Scientist: The target is a DUF3347 domain-containing protein from Taibaiella: MKSITAIIASVFMGTAAWAQSNQSILDAYLKVKNDLVQSNNKQVAADVTVLQQAVKSTPAFGEKAALEQAIGKMAGTTAIDKQRAAFSEVSAIIWKTVKAGKGISQPVYYQYCPMKKSYWLSTDAAIKNPYYGSQMLTCGKTVETLK

The starting design is an 84-residue minibinder: QVDEWVLEFSESMAADFSRYKYNKFRAEGYSDEEAVRKAWAYVREIGERAARESEEGRRALERLRRGFRRFLRRYGLERYVRLQ

A model of the two together, with the target as the first chain:
Amino acid sequence: MKSITAIIASVFMGTAAWAQSNQSILDAYLKVKNDLVQSNNKQVAADVTVLQQAVKSTPAFGEKAALEQAIGKMAGTTAIDKQRAAFSEVSAIIWKTVKAGKGISQPVYYQYCPMKKSYWLSTDAAIKNPYYGSQMLTCGKTVETLK
Amino acid sequence: QVDEWVLEFSESMAADFSRYKYNKFRAEGYSDEEAVRKAWAYVREIGERAARESEEGRRALERLRRGFRRFLRRYGLERYVRLQ
Repeated sequence: MKSITAIIASVFMGTAAWAQSNQSILDAYLKVKNDLVQSNNKQVAADVTVLQQAVKSTPAFGEKAALEQAIGKMAGTTAIDKQRAAFSEVSAIIWKTVKAGKGISQPVYYQYCPMKKSYWLSTDAAIKNPYYGSQMLTCGKTVETLK
Repeated sequence: QVDEWVLEFSESMAADFSRYKYNKFRAEGYSDEEAVRKAWAYVREIGERAARESEEGRRALERLRRGFRRFLRRYGLERYVRLQ
């Protein structure tokens, strides 16, 4: 019984790590998105490092190399305009990843700003635009939902 | 020709855009009145280009007008511009 229990616990912990990996990427991404909504370029830079680590720690998946490269474009600067310019590509790659994968149990909204022709993800249906922040906070619409 | 994104605007998005343009002109040093007039001229021109091309464009112009009016009302600025 103790040996079987230990094996089950080990498998259970391994399974939880896989589910946590996709959720950890999304959670780290959402912090970066919210920092951009607040126009807080210093916090964006700090939270991009967390997002890089979450992706690095995730076992191989089809989009991993592309995602690492796209995030790298955000990591090289504290200039908010450059951070925002790189963010839509990161968003599109994470959207592909979460649609293809498992471990996301809440709705995820793929949202779009027609003026910037740029996308983001949110777990809140309310529009809070990361490309304009408070300047045009509600400029956007949901274009797809993952339930 | 037509800025395609304007066809995708709701009235709420148009109000945000109107405030955005007004704030840009205020940051450039224009008075409240001048910033309102310049912002409406800018927004109206975009809508009028769309309206010349299609009925969808005419509906977009109407949403832009309603959005600008919503912005003006919210910020107590409606006396500076008559919207047509």

Where do they meet?

Colleague: Mostly on the target's loops, at P114, M115 and the stretch from S134 to C139, with K141 on a strand. The binder faces them with its first two helices and the connecting loop. Residue numbers above 100 all belong to the target. Every structure and outcome here is computed, and none is measured.

Scientist: The first candidate is F17I. The binder's F17, in helix 2, rests against the target's M115 and M136. What happens?

Colleague: It underperforms badly in silico, and the binder can no longer be placed with confidence. Methionines pack well against aromatic rings, and the shorter, branched isoleucine probably cannot fill that space.

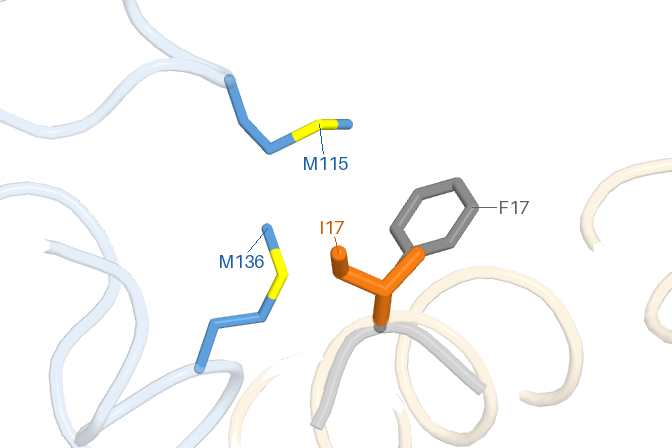
F17I beside the target's M115 and M136, with the old side chain gray, the new one orange and target residues blue. In every panel, a dashed line is a polar contact in that particular model; the text goes by what most predictions agree on, which may be fewer bonds.

Scientist: What about W5M? That tryptophan in helix 1 lies against P114 and M115.

Colleague: It comes out behind in the prediction. Methionine keeps M115 but loses P114, while the binder's F9 loses C139 and F17 loses M136. The broad ring may cover the proline and steady its neighbours too.

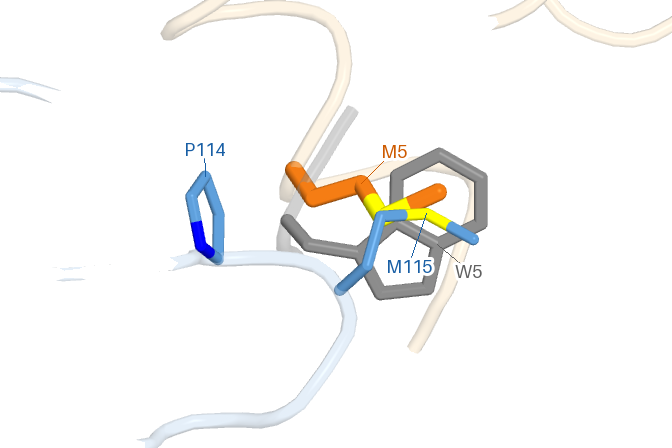
W5M with the target's P114 and M115.

Scientist: Take F17K with Y20H. F17 touches the two methionines, and Y20, also in helix 2, touches Q135 and M136.

Colleague: The pair is predicted to diminish binding sharply, and no reliable pose emerges. A charge between methionines is a plausible culprit, but the two edits cannot be separated.

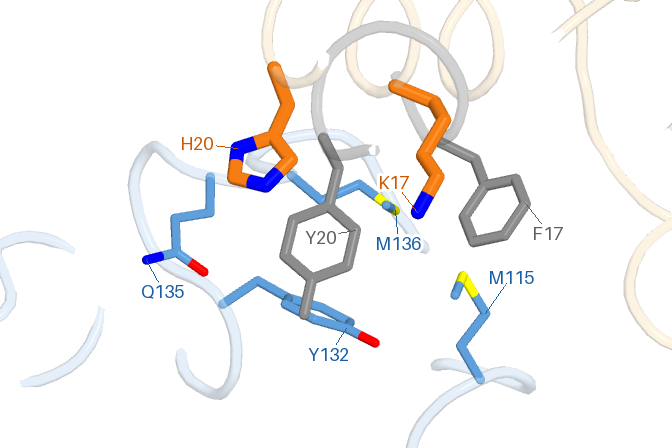
F17K and Y20H near the target's M115, Y132, Q135 and M136.

Scientist: And S12N? The serine in helix 2 only grazes T138.

Colleague: This candidate outperforms the start in silico and becomes the best design so far. Asparagine hydrogen-bonds to T138, probably because its amide reaches farther than the serine hydroxyl.

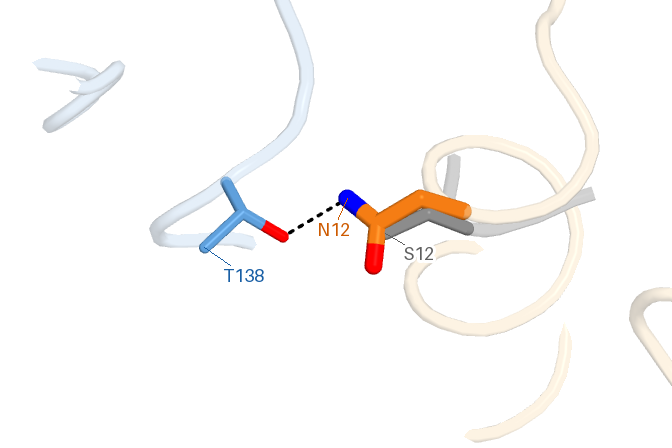
S12N beside the target's T138.

Scientist: With N12 in place, how does W5I fare, replacing the ring on P114 and M115?

Colleague: It is expected to reduce affinity greatly. Isoleucine still touches both, but F9 again loses C139. With both replacements behind, I infer that the position needs a large, flat surface, beyond simply being hydrophobic.

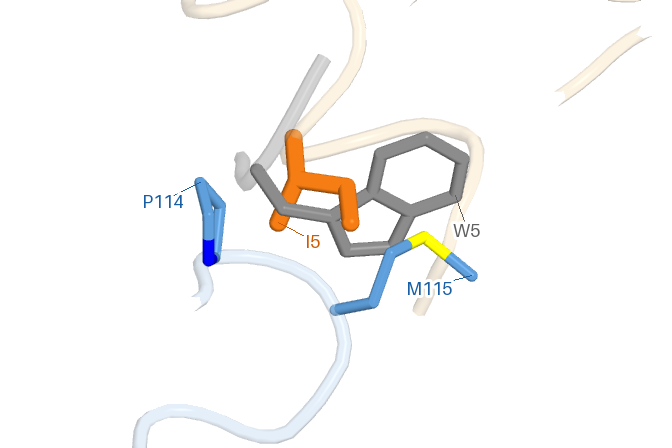
W5I with the target's P114 and M115.

Scientist: Suppose N12Q lengthens the amide side chain that bonds to T138.

Colleague: That underperforms in silico, so N12 stays. Glutamine hardly meets T138, and the binder's D16 loses a hydrogen bond to the L137 backbone. The extra methylene seems to carry the amide out of position.

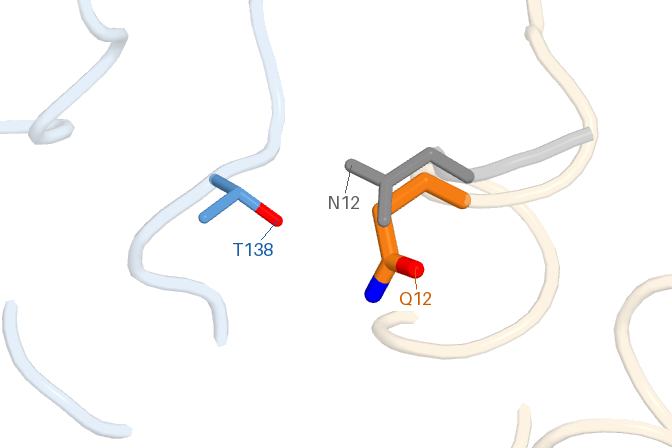
N12Q beside the target's T138.

Scientist: What does Y20F do, where tyrosine sits against Q135 and M136?

Colleague: The prediction is essentially unchanged, and tyrosine stays. Phenylalanine makes the same contacts, suggesting that the ring does the packing without the hydroxyl.

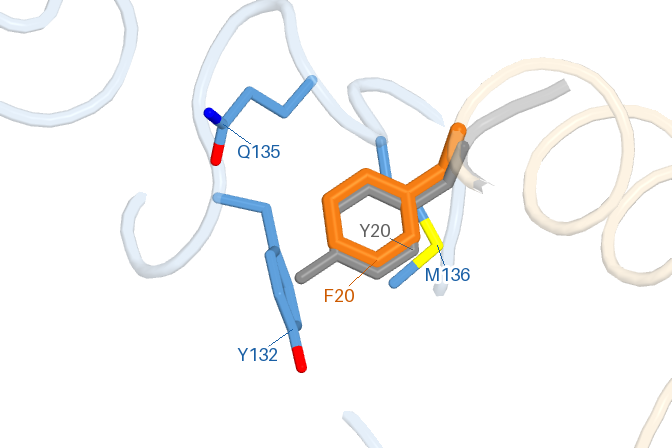
Y20F near the target's Y132, Q135 and M136.

Scientist: And L61Y, at a helix 4 position with no lasting target contact?

Colleague: It comes out level in the prediction and is not kept. Tyrosine finds no steady contact either.

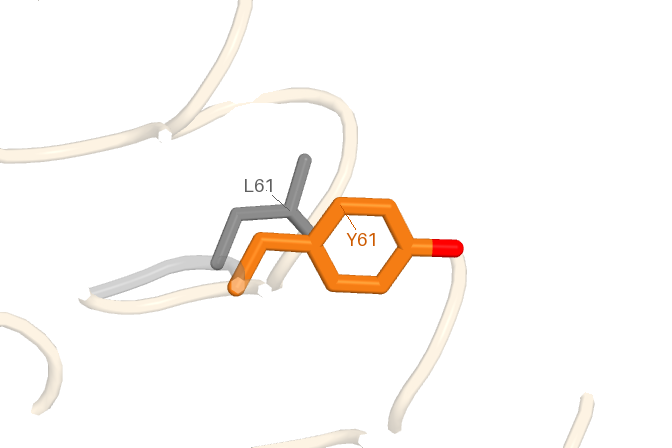
L61Y, with no target residue close enough to draw.

Scientist: Q84E changes the binder's C-terminal residue, which has no regular partner on the target. Any effect?

Colleague: Expected affinity is about the same, so Q84 remains. The new charge has no partner there either.

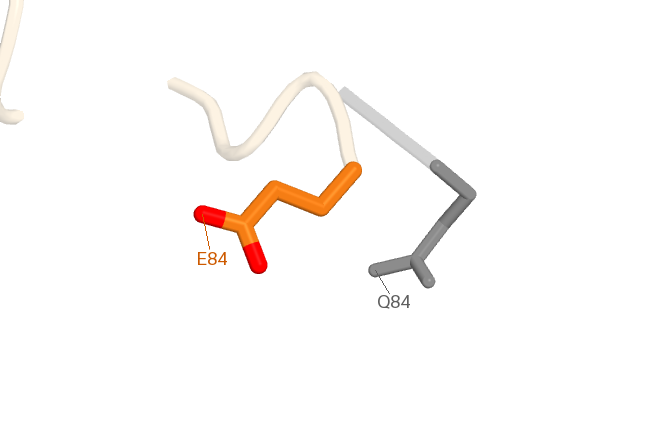
Q84E, with no target residue near enough to show.

Scientist: Consider D16E with E28S, both in helix 2. D16 touches M136 and hydrogen-bonds to the T138 side chain and the backbone of L137, T138 and C139. E28 has no steady contact.

Colleague: The pair performs on a par with the best design so far in silico and is set aside. E16 packs against M136 and T138 and keeps the L137 and T138 backbone bonds, but loses the other hydrogen bonds. S28 makes no lasting contact, and the binder's M13 gains K141. Gains and losses may cancel.

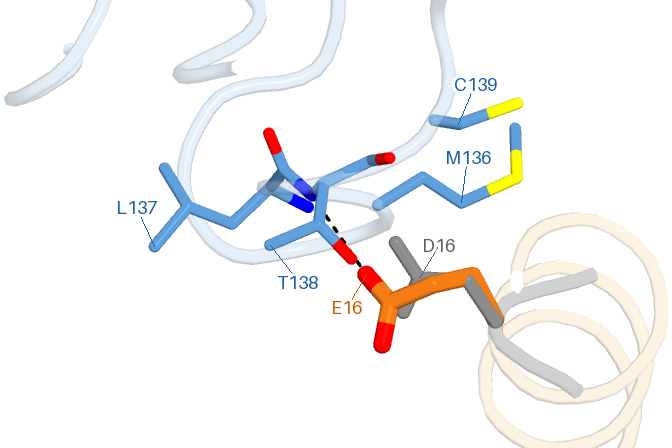
D16E with the target's M136, L137, T138 and C139.

Scientist: Now pair D16E, at that same hydrogen-bonding position, with S10D. S10 is in the binder's connecting loop and has no stable target contact.

Colleague: Together they are predicted to boost binding, and both carry forward. E16 packs against M136 and T138, bonding to the L137 and T138 backbone and this time to the T138 side chain. N12 adds a bond to the T138 backbone, while D10 stays out of contact. A carboxylate suits a loop's exposed backbone NH groups, but this candidate alone cannot credit either edit.

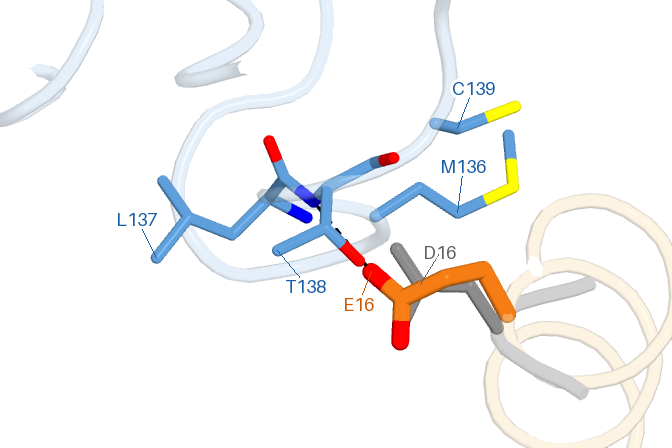
D16E against the target's loop residues M136, L137, T138 and C139.

Scientist: What about Y75N? That helix 4 tyrosine has no consistent contact with the target.

Colleague: It comes out ahead in the prediction and joins the best design so far. Asparagine has no such contact either, so the interface contacts don't explain the gain.

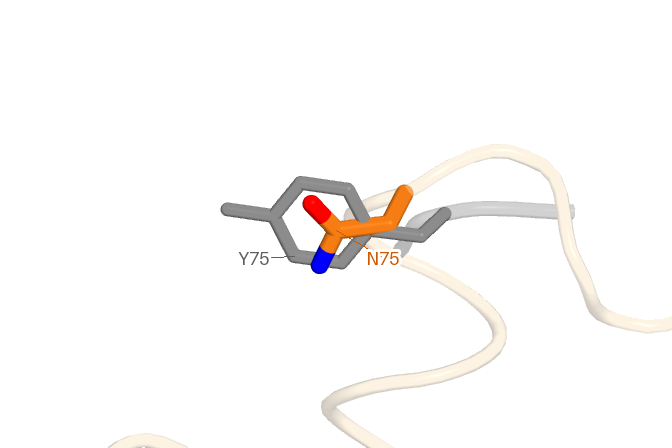
Y75N, with no target residue within drawing range.

Scientist: In this background, Y20 touches Y132 as well as Q135 and M136. How does Y20F do here?

Colleague: Predicted binding holds steady, and Y20 is retained. Phenylalanine keeps Q135 and M136 but loses Y132, so that extra contact appears to matter little.

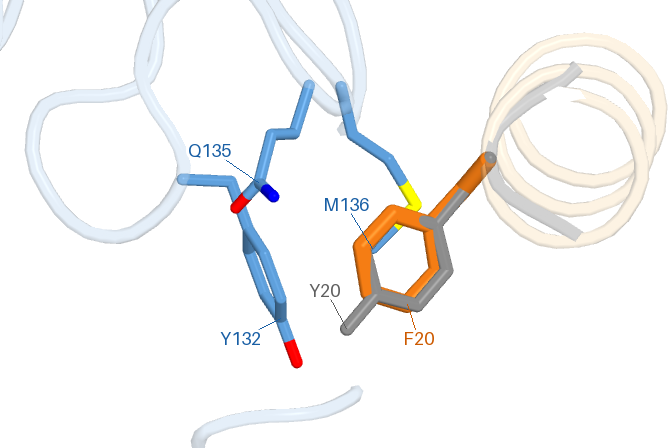
Y20F alongside the target's Y132, Q135 and M136.

Scientist: Take E16D by itself. E16 now packs against M136, T138 and C139, bonding to the T138 side chain and the L137 and T138 backbone.

Colleague: That is expected to reduce affinity, so E16 stays. Aspartate keeps those bonds and adds one to the C139 backbone, and the binder's E8 gains a salt bridge with K141, but position 16 no longer packs on C139. Glutamate's length may fit the loop better in this background, although it showed no advantage alongside E28S. More polar contacts need not mean a better design.

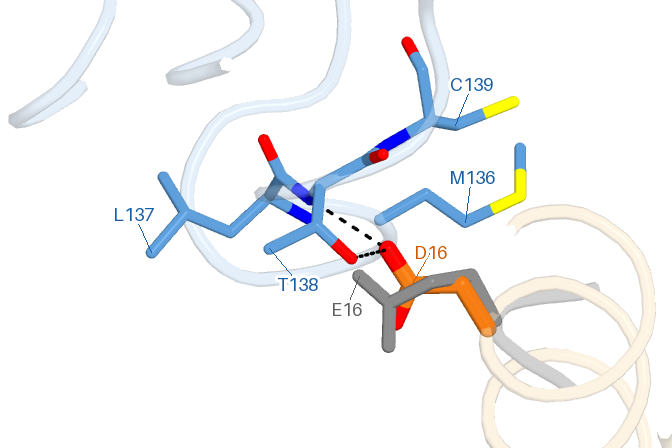
E16D with the target's M136, L137, T138 and C139.

Scientist: What of N12T with R19L? N12 bonds to the side chain and backbone of T138, and R19, in helix 2, bonds to the S134 backbone.

Colleague: This candidate falls far behind in the prediction. Neither new residue holds a target contact. Threonine is probably too short, and leucine's side chain cannot hydrogen-bond, but the share of each is unknown.

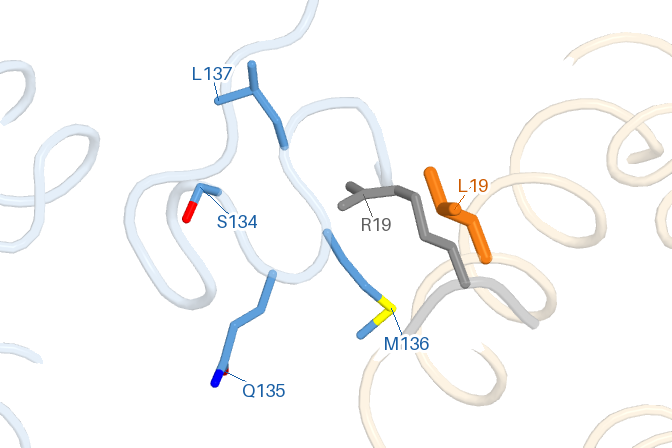
R19L near the target's S134, Q135, M136 and L137.

Scientist: And E53R, reversing a charge in helix 3 that has no steady target partner?

Colleague: It makes no real difference in silico and is left out. Arginine stays off the interface too.

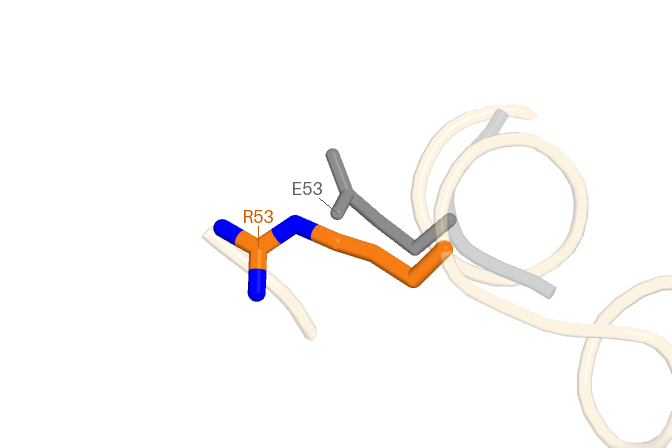
E53R, with no target residue close enough to appear.

Scientist: How about E8D with N12I? E8, in helix 1, rests on P114, and N12 has its hydrogen bonds to T138.

Colleague: Predicted binding diminishes steeply. D8 keeps P114 and forms a salt bridge with K141, and F9 gains P114, but I12 only brushes T138. Losing the asparagine's bonds is the likelier cause, though neither edit is isolated.

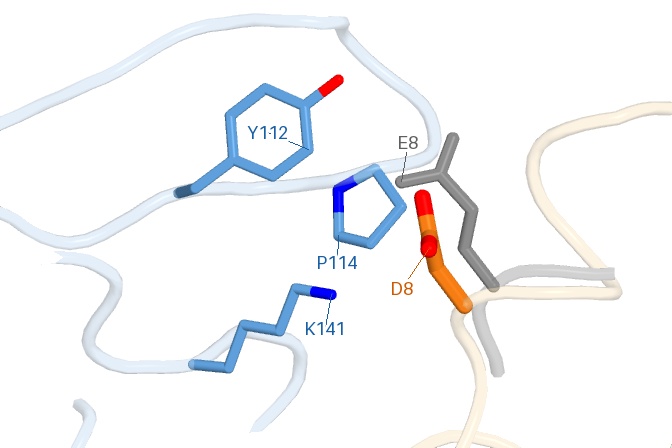
E8D with the target's Y112, P114 and K141.

Scientist: Which design is best overall?

Colleague: The one with S10D, S12N, D16E and Y75N. It comes out far ahead of the start in the prediction, with a confidently modelled interface: QVDEWVLEFDENMAAEFSRYKYNKFRAEGYSDEEAVRKAWAYVREIGERAARESEEGRRALERLRRGFRRFLRRNGLERYVRLQ

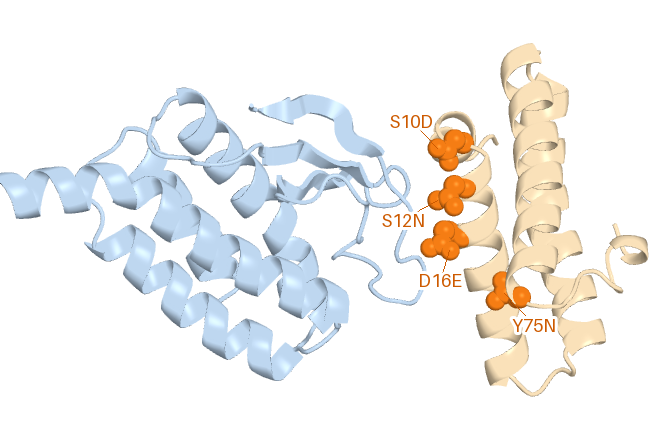
The whole final complex, with the target pale blue, the binder pale orange and side chains that differ from the start as orange spheres.

Scientist: So what does this target want from a binder?

Colleague: The predictions favor a hydrophobic patch beside well-placed polar groups. On the binder, keep large aromatics at W5, over the target's P114 and M115, and at F17, against M115 and M136. F9 and M13 fill out that patch around C139, though neither is varied here. At position 20, either tyrosine or phenylalanine serves against Q135 and M136.

For the target's loop around T138, they favor asparagine at binder position 12 and, in the final background, glutamate at 16. R19 adds a bond to the S134 backbone, with its individual worth unresolved.

Avoid aliphatic replacements at 5 and 17, and changes to the length or amide of N12. Don't rely on a salt bridge to K141, since both candidates that gain one are predicted to bind less well. Single edits away from the interface mostly change little, with Y75N the unexplained exception.